The target is magnesium-dependent phosphatase-1 from Plasmodiophoridae: MMSGQRLIAFDLDGTIWSPEMYELWGGGGPPFRPHATTGDVVDQQGTRVRMLGDTRSILARVHETNDPSVVLAISSRTDEPDWAQICLNTMEVRPGIALKRLFTYECISKSAKTEHFRELNRKTGIPFSNMVFFDNEPGNIRLVSQLGVHCILTPDGVKHSHWQQAMSRLQNP

The starting design is a 74-residue minibinder: QFNDIDKVNVDLTQEQIEAAEGLDLDEFDAFLESITGLPAGLPASDYTPEQYIAARQRNKHKFLIRSRKRLAAR

In silico complex, binder last:
Amino acid sequence: MMSGQRLIAFDLDGTIWSPEMYELWGGGGPPFRPHATTGDVVDQQGTRVRMLGDTRSILARVHETNDPSVVLAISSRTDEPDWAQICLNTMEVRPGIALKRLFTYECISKSAKTEHFRELNRKTGIPFSNMVFFDNEPGNIRLVSQLGVHCILTPDGVKHSHWQQAMSRLQNP
Amino acid sequence: QFNDIDKVNVDLTQEQIEAAEGLDLDEFDAFLESITGLPAGLPASDYTPEQYIAARQRNKHKFLIRSRKRLAAR
Repeated sequence: MMSGQRLIAFDLDGTIWSPEMYELWGGGGPPFRPHATTGDVVDQQGTRVRMLGDTRSILARVHETNDPSVVLAISSRTDEPDWAQICLNTMEVRPGIALKRLFTYECISKSAKTEHFRELNRKTGIPFSNMVFFDNEPGNIRLVSQLGVHCILTPDGVKHSHWQQAMSRLQNP
Repeated sequence: QFNDIDKVNVDLTQEQIEAAEGLDLDEFDAFLESITGLPAGLPASDYTPEQYIAARQRNKHKFLIRSRKRLAAR
């Protein structure tokens, strides 16, 4: 049980990275390889899947701070769960530090995002009021906020200002 | 309740996919409603006008790409 902790959840497609996994259909997708100069990944057609906004620097700082009261999670309805897993394992927030290492919990399925958060609550014991969710889709923001999760719309990836909002909301309750 | 574009899985013919490509956004929303029985998609009140247009274009694009993939798999 992880009572007293704060959970910060991220959508993948359109929030952490772009393009969306389905946009790689039509000859793209695996094998993926590292894009050494950026820490992004490249699919078999040469399409770069790039990290959005300030997400790389934010997550690098989370890794460096290593605050045990902060738990990171994924909530994703991506069309290609296996491709998303490859991207998580291959993308780097720093050289040698794969993106996946930062996330303790992953809900990657076509279940409703509200069901993802019910599962996160059940697995972690963290109340919805101690959770934040970043998503680029206003509909997901509306639905998940109804659970009491602090949702922040991120139409162009997660920025430092969004991270500051998240930390402020979790400090105040 | 609105339809969930991520859950719309219908088997269109090539001709039907081509016809849907030619629809404007209002026509496309009406088409989705006709095949799902639920209001098409996006409550405008969740969006700025620019976001609303972009989200509807993305939904149409996503639907067509998925429909082509489903057709190719059959």

The site on the target mixes charged and greasy surface. Glu20, Asp79, Glu80 and Glu137 supply negative charge, while Arg77, Lys110 and Arg142 supply positive charge. Tyr22 and Trp25 offer aromatic rings, and Pro138, Gly139 and Leu143 form a nonpolar patch on a helix. The binder meets all this with its loops and its third helix.

Each step makes one or more swaps in the best binder so far, called the template. Every structure and binding change here is a computational prediction, not a measurement.

Q: Step 1 combines Asp4→Pro, Lys62→Leu and Arg66→Gln. Loop residue Asp4 forms a salt bridge with target Arg77. On the third helix, Lys62 meets target Glu20 and Tyr22, and Arg66 meets target Trp25 and Asp79. Does predicted binding match, exceed or fall short of the template's?

A: It falls far short, and no reliable pose emerges. Removing three salt bridges at once is a plausible cause, though the blame cannot be divided.

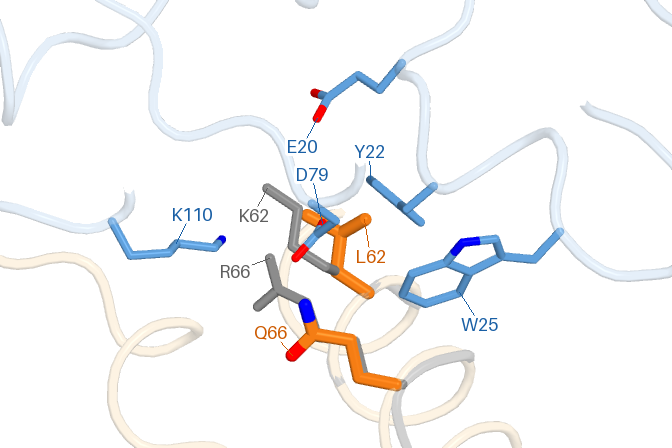
Arg66→Gln and Lys62→Leu laid onto the earlier pose near target Glu20, Tyr22, Trp25 and Asp79, with old side chains gray, new ones orange and target residues blue. In every panel, a dashed line is a polar contact in that particular model; some don't hold up in repeat predictions, and the text doesn't count them.

Q: Step 2 tries Arg66→Lys alone. The arginine lies against target Trp25 and pairs with target Asp79, close to the like charge of target Lys110. Is predicted binding diminished?

A: No, it is about the same, and the template stays. Lysine keeps the tryptophan contact while binder Lys62 picks up the salt bridge, which may compensate.

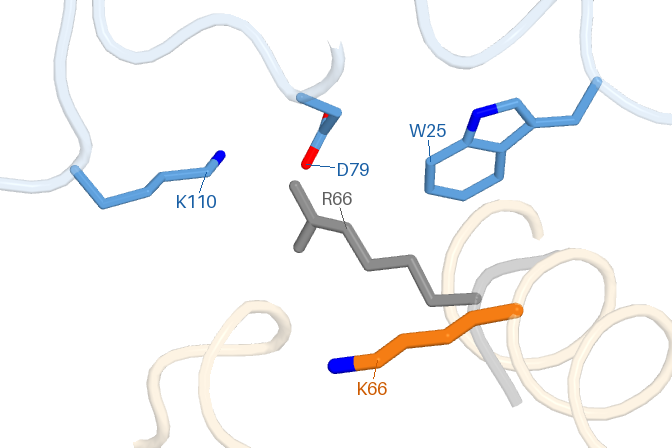
Arg66→Lys beside target Trp25, Asp79 and Lys110.

Q: Step 3 makes Asp46→Tyr, replacing a loop residue that forms a salt bridge with target Arg142. Is this expected to be a better binder?

A: Yes, far better, and it becomes the template. Tyrosine rests against target Arg142 and Leu143. Binder Leu42 also reaches that leucine, and binder Ser45 gains a backbone hydrogen bond to the arginine. Covering nonpolar surface with a ring is probably worth more here than the charge pair.

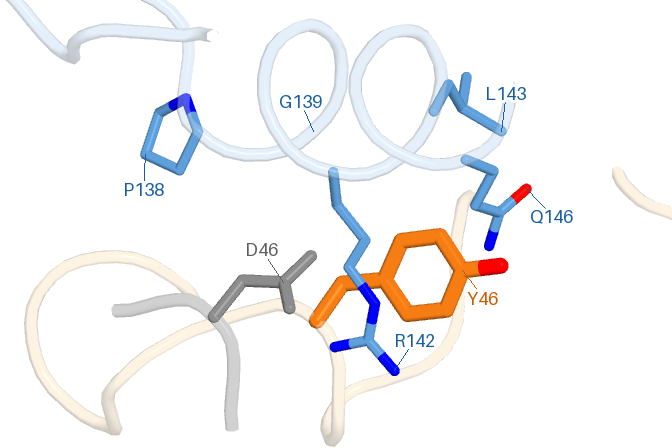
Asp46→Tyr with target Pro138, Gly139, Arg142 and Leu143.

Q: Step 4 pairs Leu42→Val with Arg58→Glu. Loop residue Leu42 touches target Gly139 and Leu143, and third-helix Arg58 bridges target Glu20 and Glu137. Does modelled binding hold, rise or fall?

A: It falls steeply, leaving no dependable pose. A glutamate facing two acids would likely be repelled, though the shorter valine may contribute.

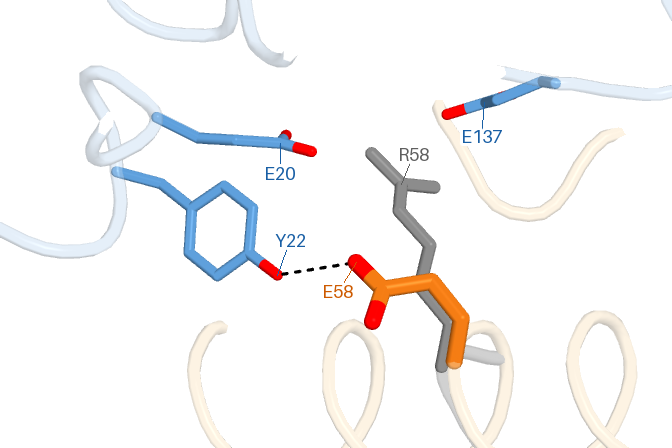
Arg58→Glu near target Glu20, Tyr22 and Glu137.

Q: Step 5 brings Tyr46→Phe and Arg58→Gly. The tyrosine sits on target Arg142 and Leu143, and the arginine pairs with target Glu20 and Glu137. Does predicted binding weaken?

A: No, it is roughly unchanged, so the template stays. Phenylalanine keeps both ring contacts, suggesting that the hydroxyl is dispensable. Glycine loses both salt bridges, so either they add little here or the other swap offsets them.

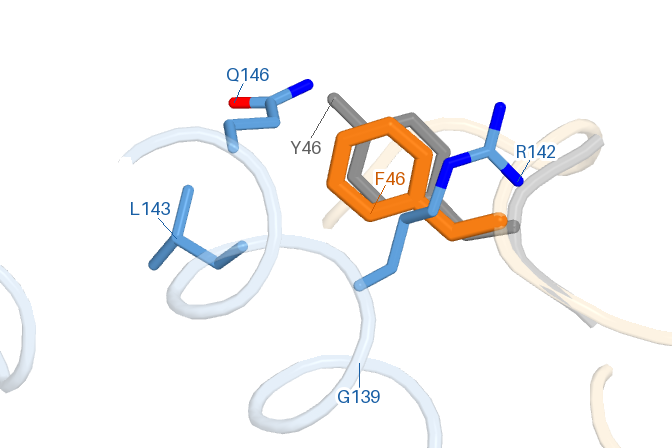
Tyr46→Phe beside target Gly139, Arg142 and Leu143.

Q: Step 6 is Asp6→Glu. This loop aspartate bridges target Arg77 and Lys110, close to target Asp79. Does the longer acid make a better predicted binder?

A: No, a poorer one. The contacts are the same, so they do not explain the loss.

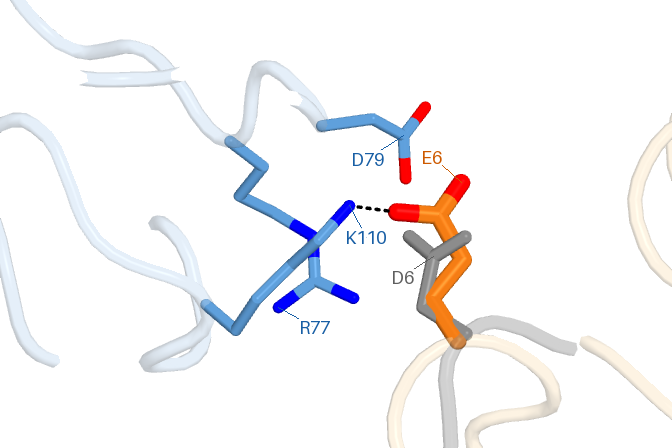
Asp6→Glu among target Arg77, Asp79 and Lys110.

Q: Step 7 joins Asp4→Glu to Tyr46→Trp. Asp4 pairs with target Arg77, while Tyr46 covers target Arg142 and Leu143. Is computed binding retained, improved or reduced?

A: It is greatly reduced. Glu4 loses the salt bridge. Trp46 adds a contact with target Gly139, but binder Leu42 comes away from that patch. Either swap could be responsible.

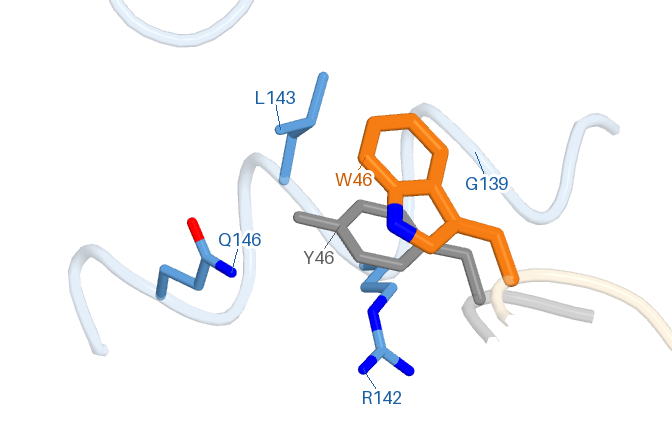
Tyr46→Trp with target Gly139, Arg142 and Leu143.

Q: Step 8 makes Gln51→Ser and Arg66→Ile in the third helix, where the old residues touch target Pro138 and Trp25 respectively. Is predicted binding diminished?

A: Yes, severely, and the binder cannot be placed with confidence. Serine may be too short for the proline, and branched isoleucine may fit less well than a long, flexible chain, but neither is tested alone.

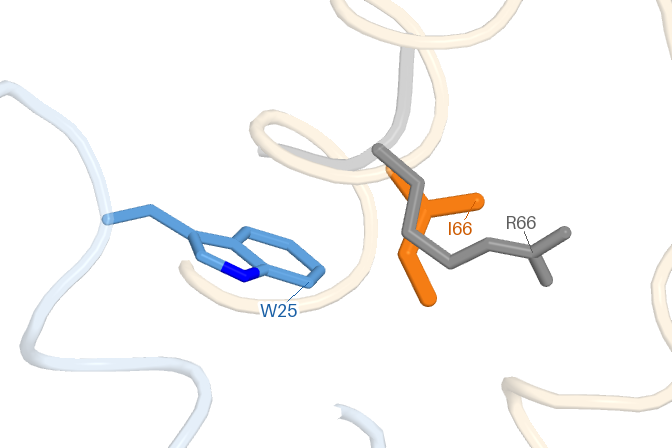
Arg66→Ile next to target Trp25.

Q: Step 9 combines Leu38→Gln in a loop with Gln57→Lys and Asn59→Asp in the third helix. None of the old residues touches the target consistently. Is this a better binder in the model?

A: Yes, and all three swaps enter the template. The new residues make no steady contact either. Binder Tyr46 gains target Gly139, while binder Leu42 and His61 lose their packing. These shifts do not explain the gain, which might arise within the binder's own fold.

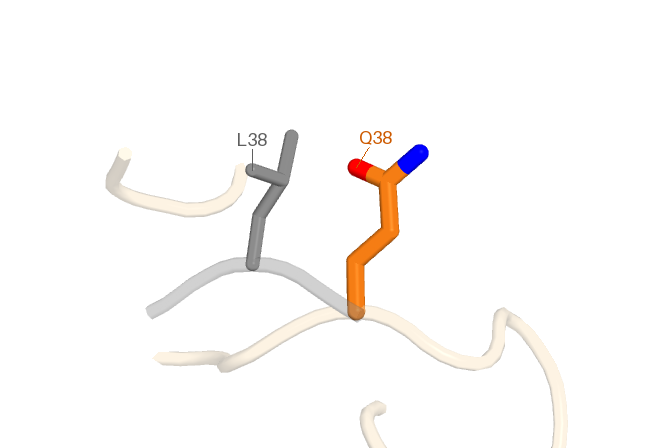
Leu38→Gln, with no target residue close enough to draw.

Q: Step 10 pairs Thr13→Ser with Tyr46→Trp. Loop residue Thr13 has no steady target contact, and Tyr46 now covers target Gly139, Arg142 and Leu143. Does predicted binding match, exceed or trail the template's?

A: It exceeds it, and both swaps are carried forward. Trp46 covers the same three residues, and Ser13 stays off the interface. Binder His61 gains a hydrogen bond and packing with target Tyr22, and binder Arg68 reaches target Trp25 as binder Arg66 leaves it. The larger ring may help, though it is not isolated. Its acceptance here casts suspicion on Asp4→Glu in step 7.

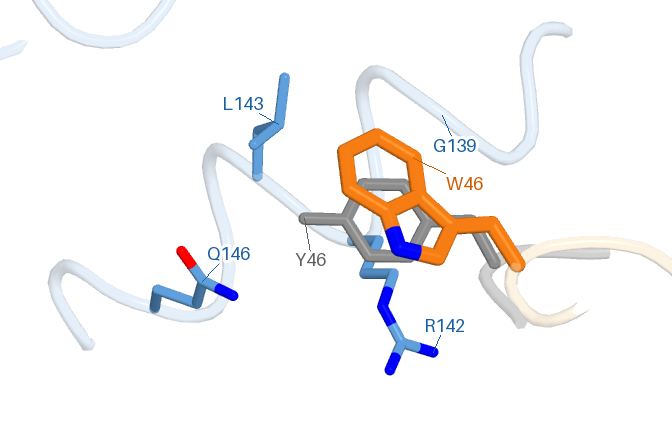
Tyr46→Trp against target Gly139, Arg142 and Leu143.

Q: Step 11 makes Trp46→Asp, Lys62→Leu and Ile65→Leu. Trp46 covers the patch around target Leu143, Lys62 meets target Tyr22 and Asp79, and Ile65 touches target Tyr22 and Trp25. Does modelled binding suffer?

A: Yes, badly, with no trustworthy pose. Step 3 suggests that returning to aspartate is costly, and losing the lysine's salt bridge may add to the damage.

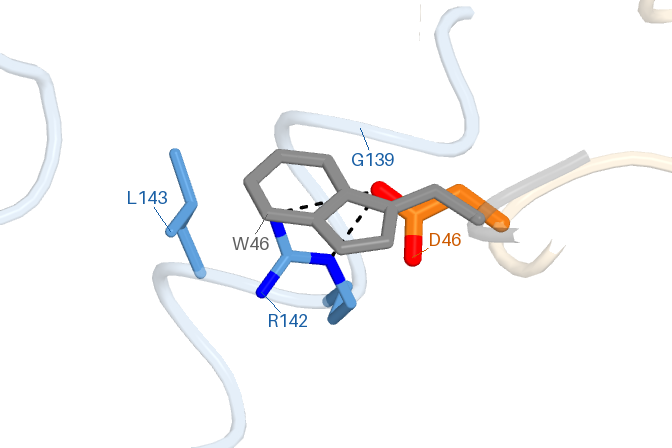
Trp46→Asp near target Gly139, Arg142 and Leu143.

Q: Step 12 tries Asp4→Leu, Tyr47→Phe and Ala72→Asp. Asp4 pairs with target Arg77, loop residue Tyr47 lies on target Pro138 and Gly139, and third-helix Ala72 touches target Trp25. Is the variant predicted to bind better?

A: No, far worse, and no clear pose is found. Removing a charge pair and putting an acid against an aromatic ring are both plausible costs. The role of the tyrosine's hydroxyl remains unknown.

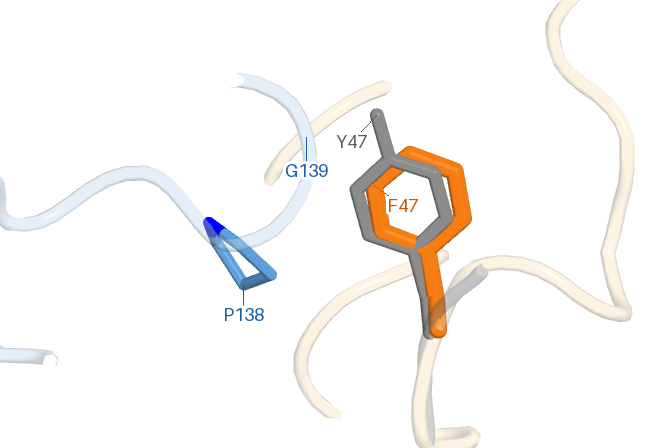
Tyr47→Phe laid onto the earlier pose beside target Pro138 and Gly139.

Q: Step 13 combines Gln51→Tyr, Arg58→Gly and Arg68→Lys. Gln51 touches target Pro138, Arg58 bridges target Glu20 and Glu137, and Arg68 leans on target Trp25. Does computed binding hold, rise or fall?

A: It falls sharply, without a reliable pose. Gly58 is tolerated in step 5, so the bulky tyrosine or the lysine may be at fault, unless this template depends more on Arg58.

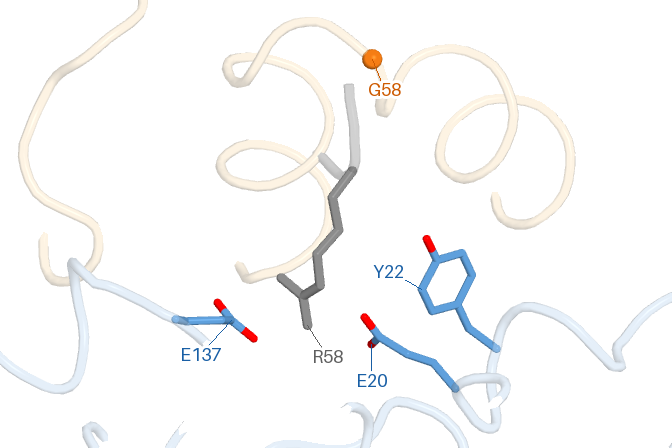
Arg58→Gly laid onto the earlier pose near target Glu20, Tyr22 and Glu137.

Q: Step 14 makes Tyr47→Glu and Arg58→Ala. The ring rests on target Pro138 and Gly139, and the arginine pairs with target Glu20 and Glu137. Is predicted binding diminished?

A: Yes, greatly, and the binder's placement is uncertain. The likely trouble is lost ring packing together with a more negative surface facing the target's acids.

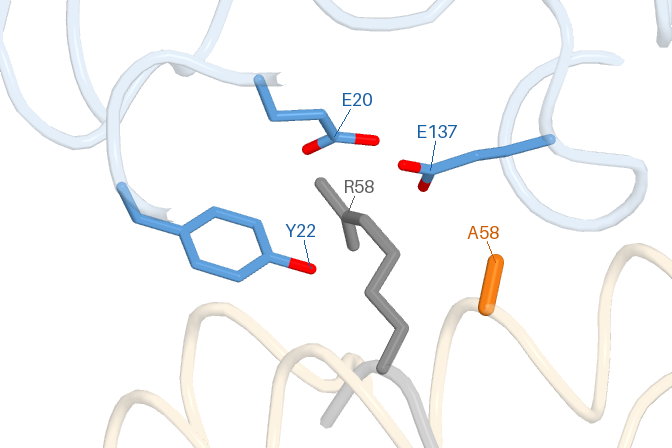
Arg58→Ala with target Glu20, Tyr22 and Glu137.

Q: Step 15 pairs Asp6→Glu with Lys69→Arg. Asp6 bridges target Arg77 and Lys110, while third-helix Lys69 meets target Trp25 and Glu80. Is this expected to be the better binder?

A: No, it is much poorer. Arg69 keeps the lysine's contacts, but Glu6 loses the salt bridge to target Arg77, and binder His61 and Ile65 each lose an interaction with target Tyr22. Given step 6, the glutamate probably bears some blame.

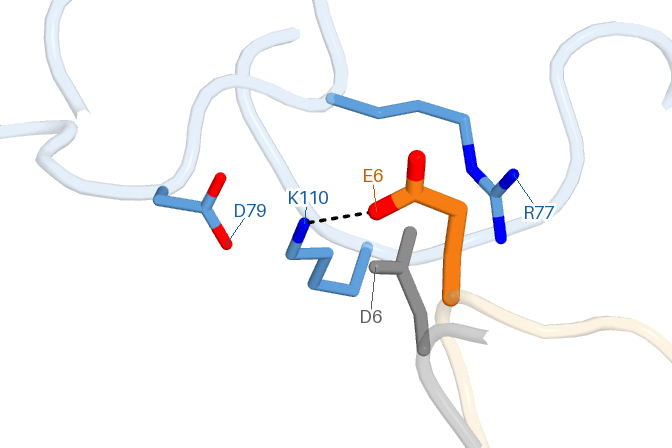
Asp6→Glu beside target Arg77, Asp79 and Lys110.

Q: Step 16 brings Asp4→Glu and Arg68→Gln, at positions that contact target Arg77 and Trp25 respectively. Is modelled binding retained, improved or reduced?

A: It is much reduced. Glu4 keeps the salt bridge this time, but Gln68 and binder Ala72 both lose target Trp25. That lost packing may matter, although Glu4 also features in the large drop of step 7.

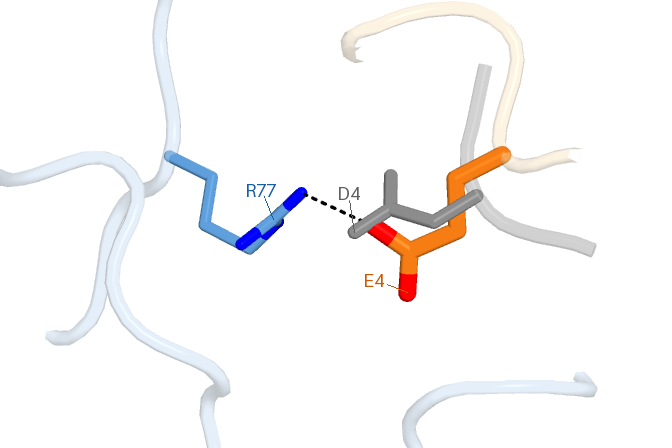
Asp4→Glu next to target Arg77.

Q: Step 17 is Asp6→Thr alone, replacing the acid that pairs with target Arg77 and Lys110. Does predicted binding weaken?

A: Yes. Threonine still touches target Lys110 but forms neither salt bridge. Since glutamate also does worse, this position seems to need both the charge and the short reach of aspartate.

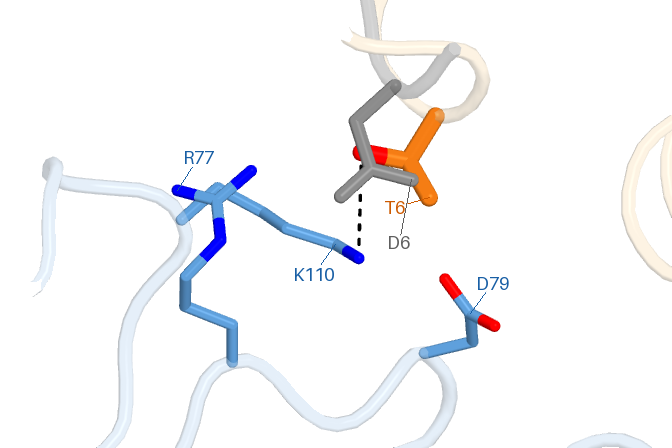
Asp6→Thr among target Arg77, Asp79 and Lys110.

Q: Step 18 combines Ser45→Thr, Gln51→Leu and Ile65→Leu. Ser45 only grazes target Arg142, Gln51 touches target Pro138, and Ile65 lies against target Tyr22 and Trp25. Is this a better predicted binder?

A: No, the two are on par, and the template stays. Each new residue keeps its predecessor's contacts, suggesting that these positions accept side chains of similar size.

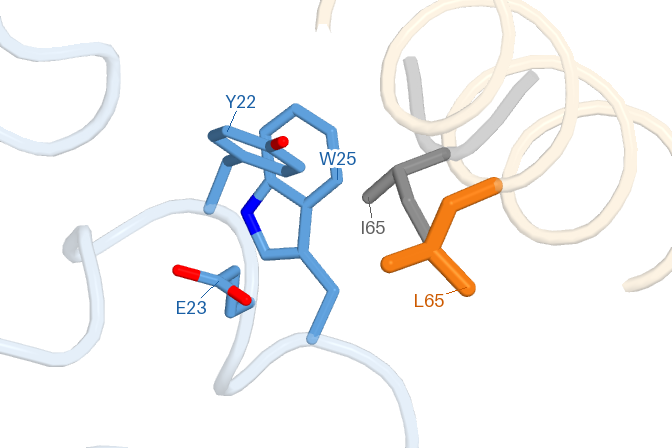
Ile65→Leu with target Tyr22, Glu23 and Trp25.

The best design overall comes from step 10: QFNDIDKVNVDLSQEQIEAAEGLDLDEFDAFLESITGQPAGLPASWYTPEQYIAARKRDKHKFLIRSRKRLAAR

It carries Thr13→Ser, Leu38→Gln, Asp46→Trp, Gln57→Lys and Asn59→Asp. Its interface is modelled with confidence, and it is predicted to bind far better than the starting design.

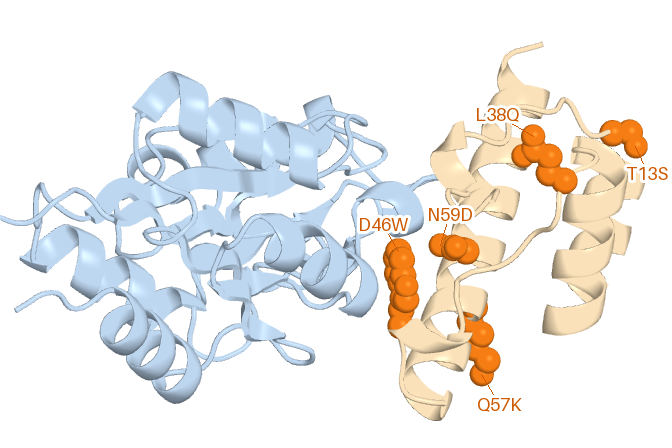
The whole final complex, with the target pale blue, the binder pale orange and side chains that differ from the start as orange spheres.

So what does this target want? Most clearly, the predictions favor an aromatic ring at binder position 46, lying over target Arg142 and Leu143, with binder Tyr47 covering target Pro138 and Gly139 next door. They also favor aspartate at binder position 6, facing target Arg77 and Lys110, and probably at position 4, although that one is only changed alongside others.

Along the binder's third helix, the favored design sets His61, Lys62 and Ile65 against target Tyr22, and Ile65, Arg68, Lys69 and Ala72 against target Trp25. Binder Arg58, Lys62 and Lys69 answer the target's acids with positive charge. There appears to be room for leucine at binder positions 51 and 65, and for lysine at 66.

The predictions argue against aspartate at binder position 46 and against lengthening or neutralizing binder Asp6. More tentatively, because the swaps come in groups, they disfavor acids at binder positions 47, 58 and 72, and trading the long basic side chains at 62, 66 and 68 for neutral ones.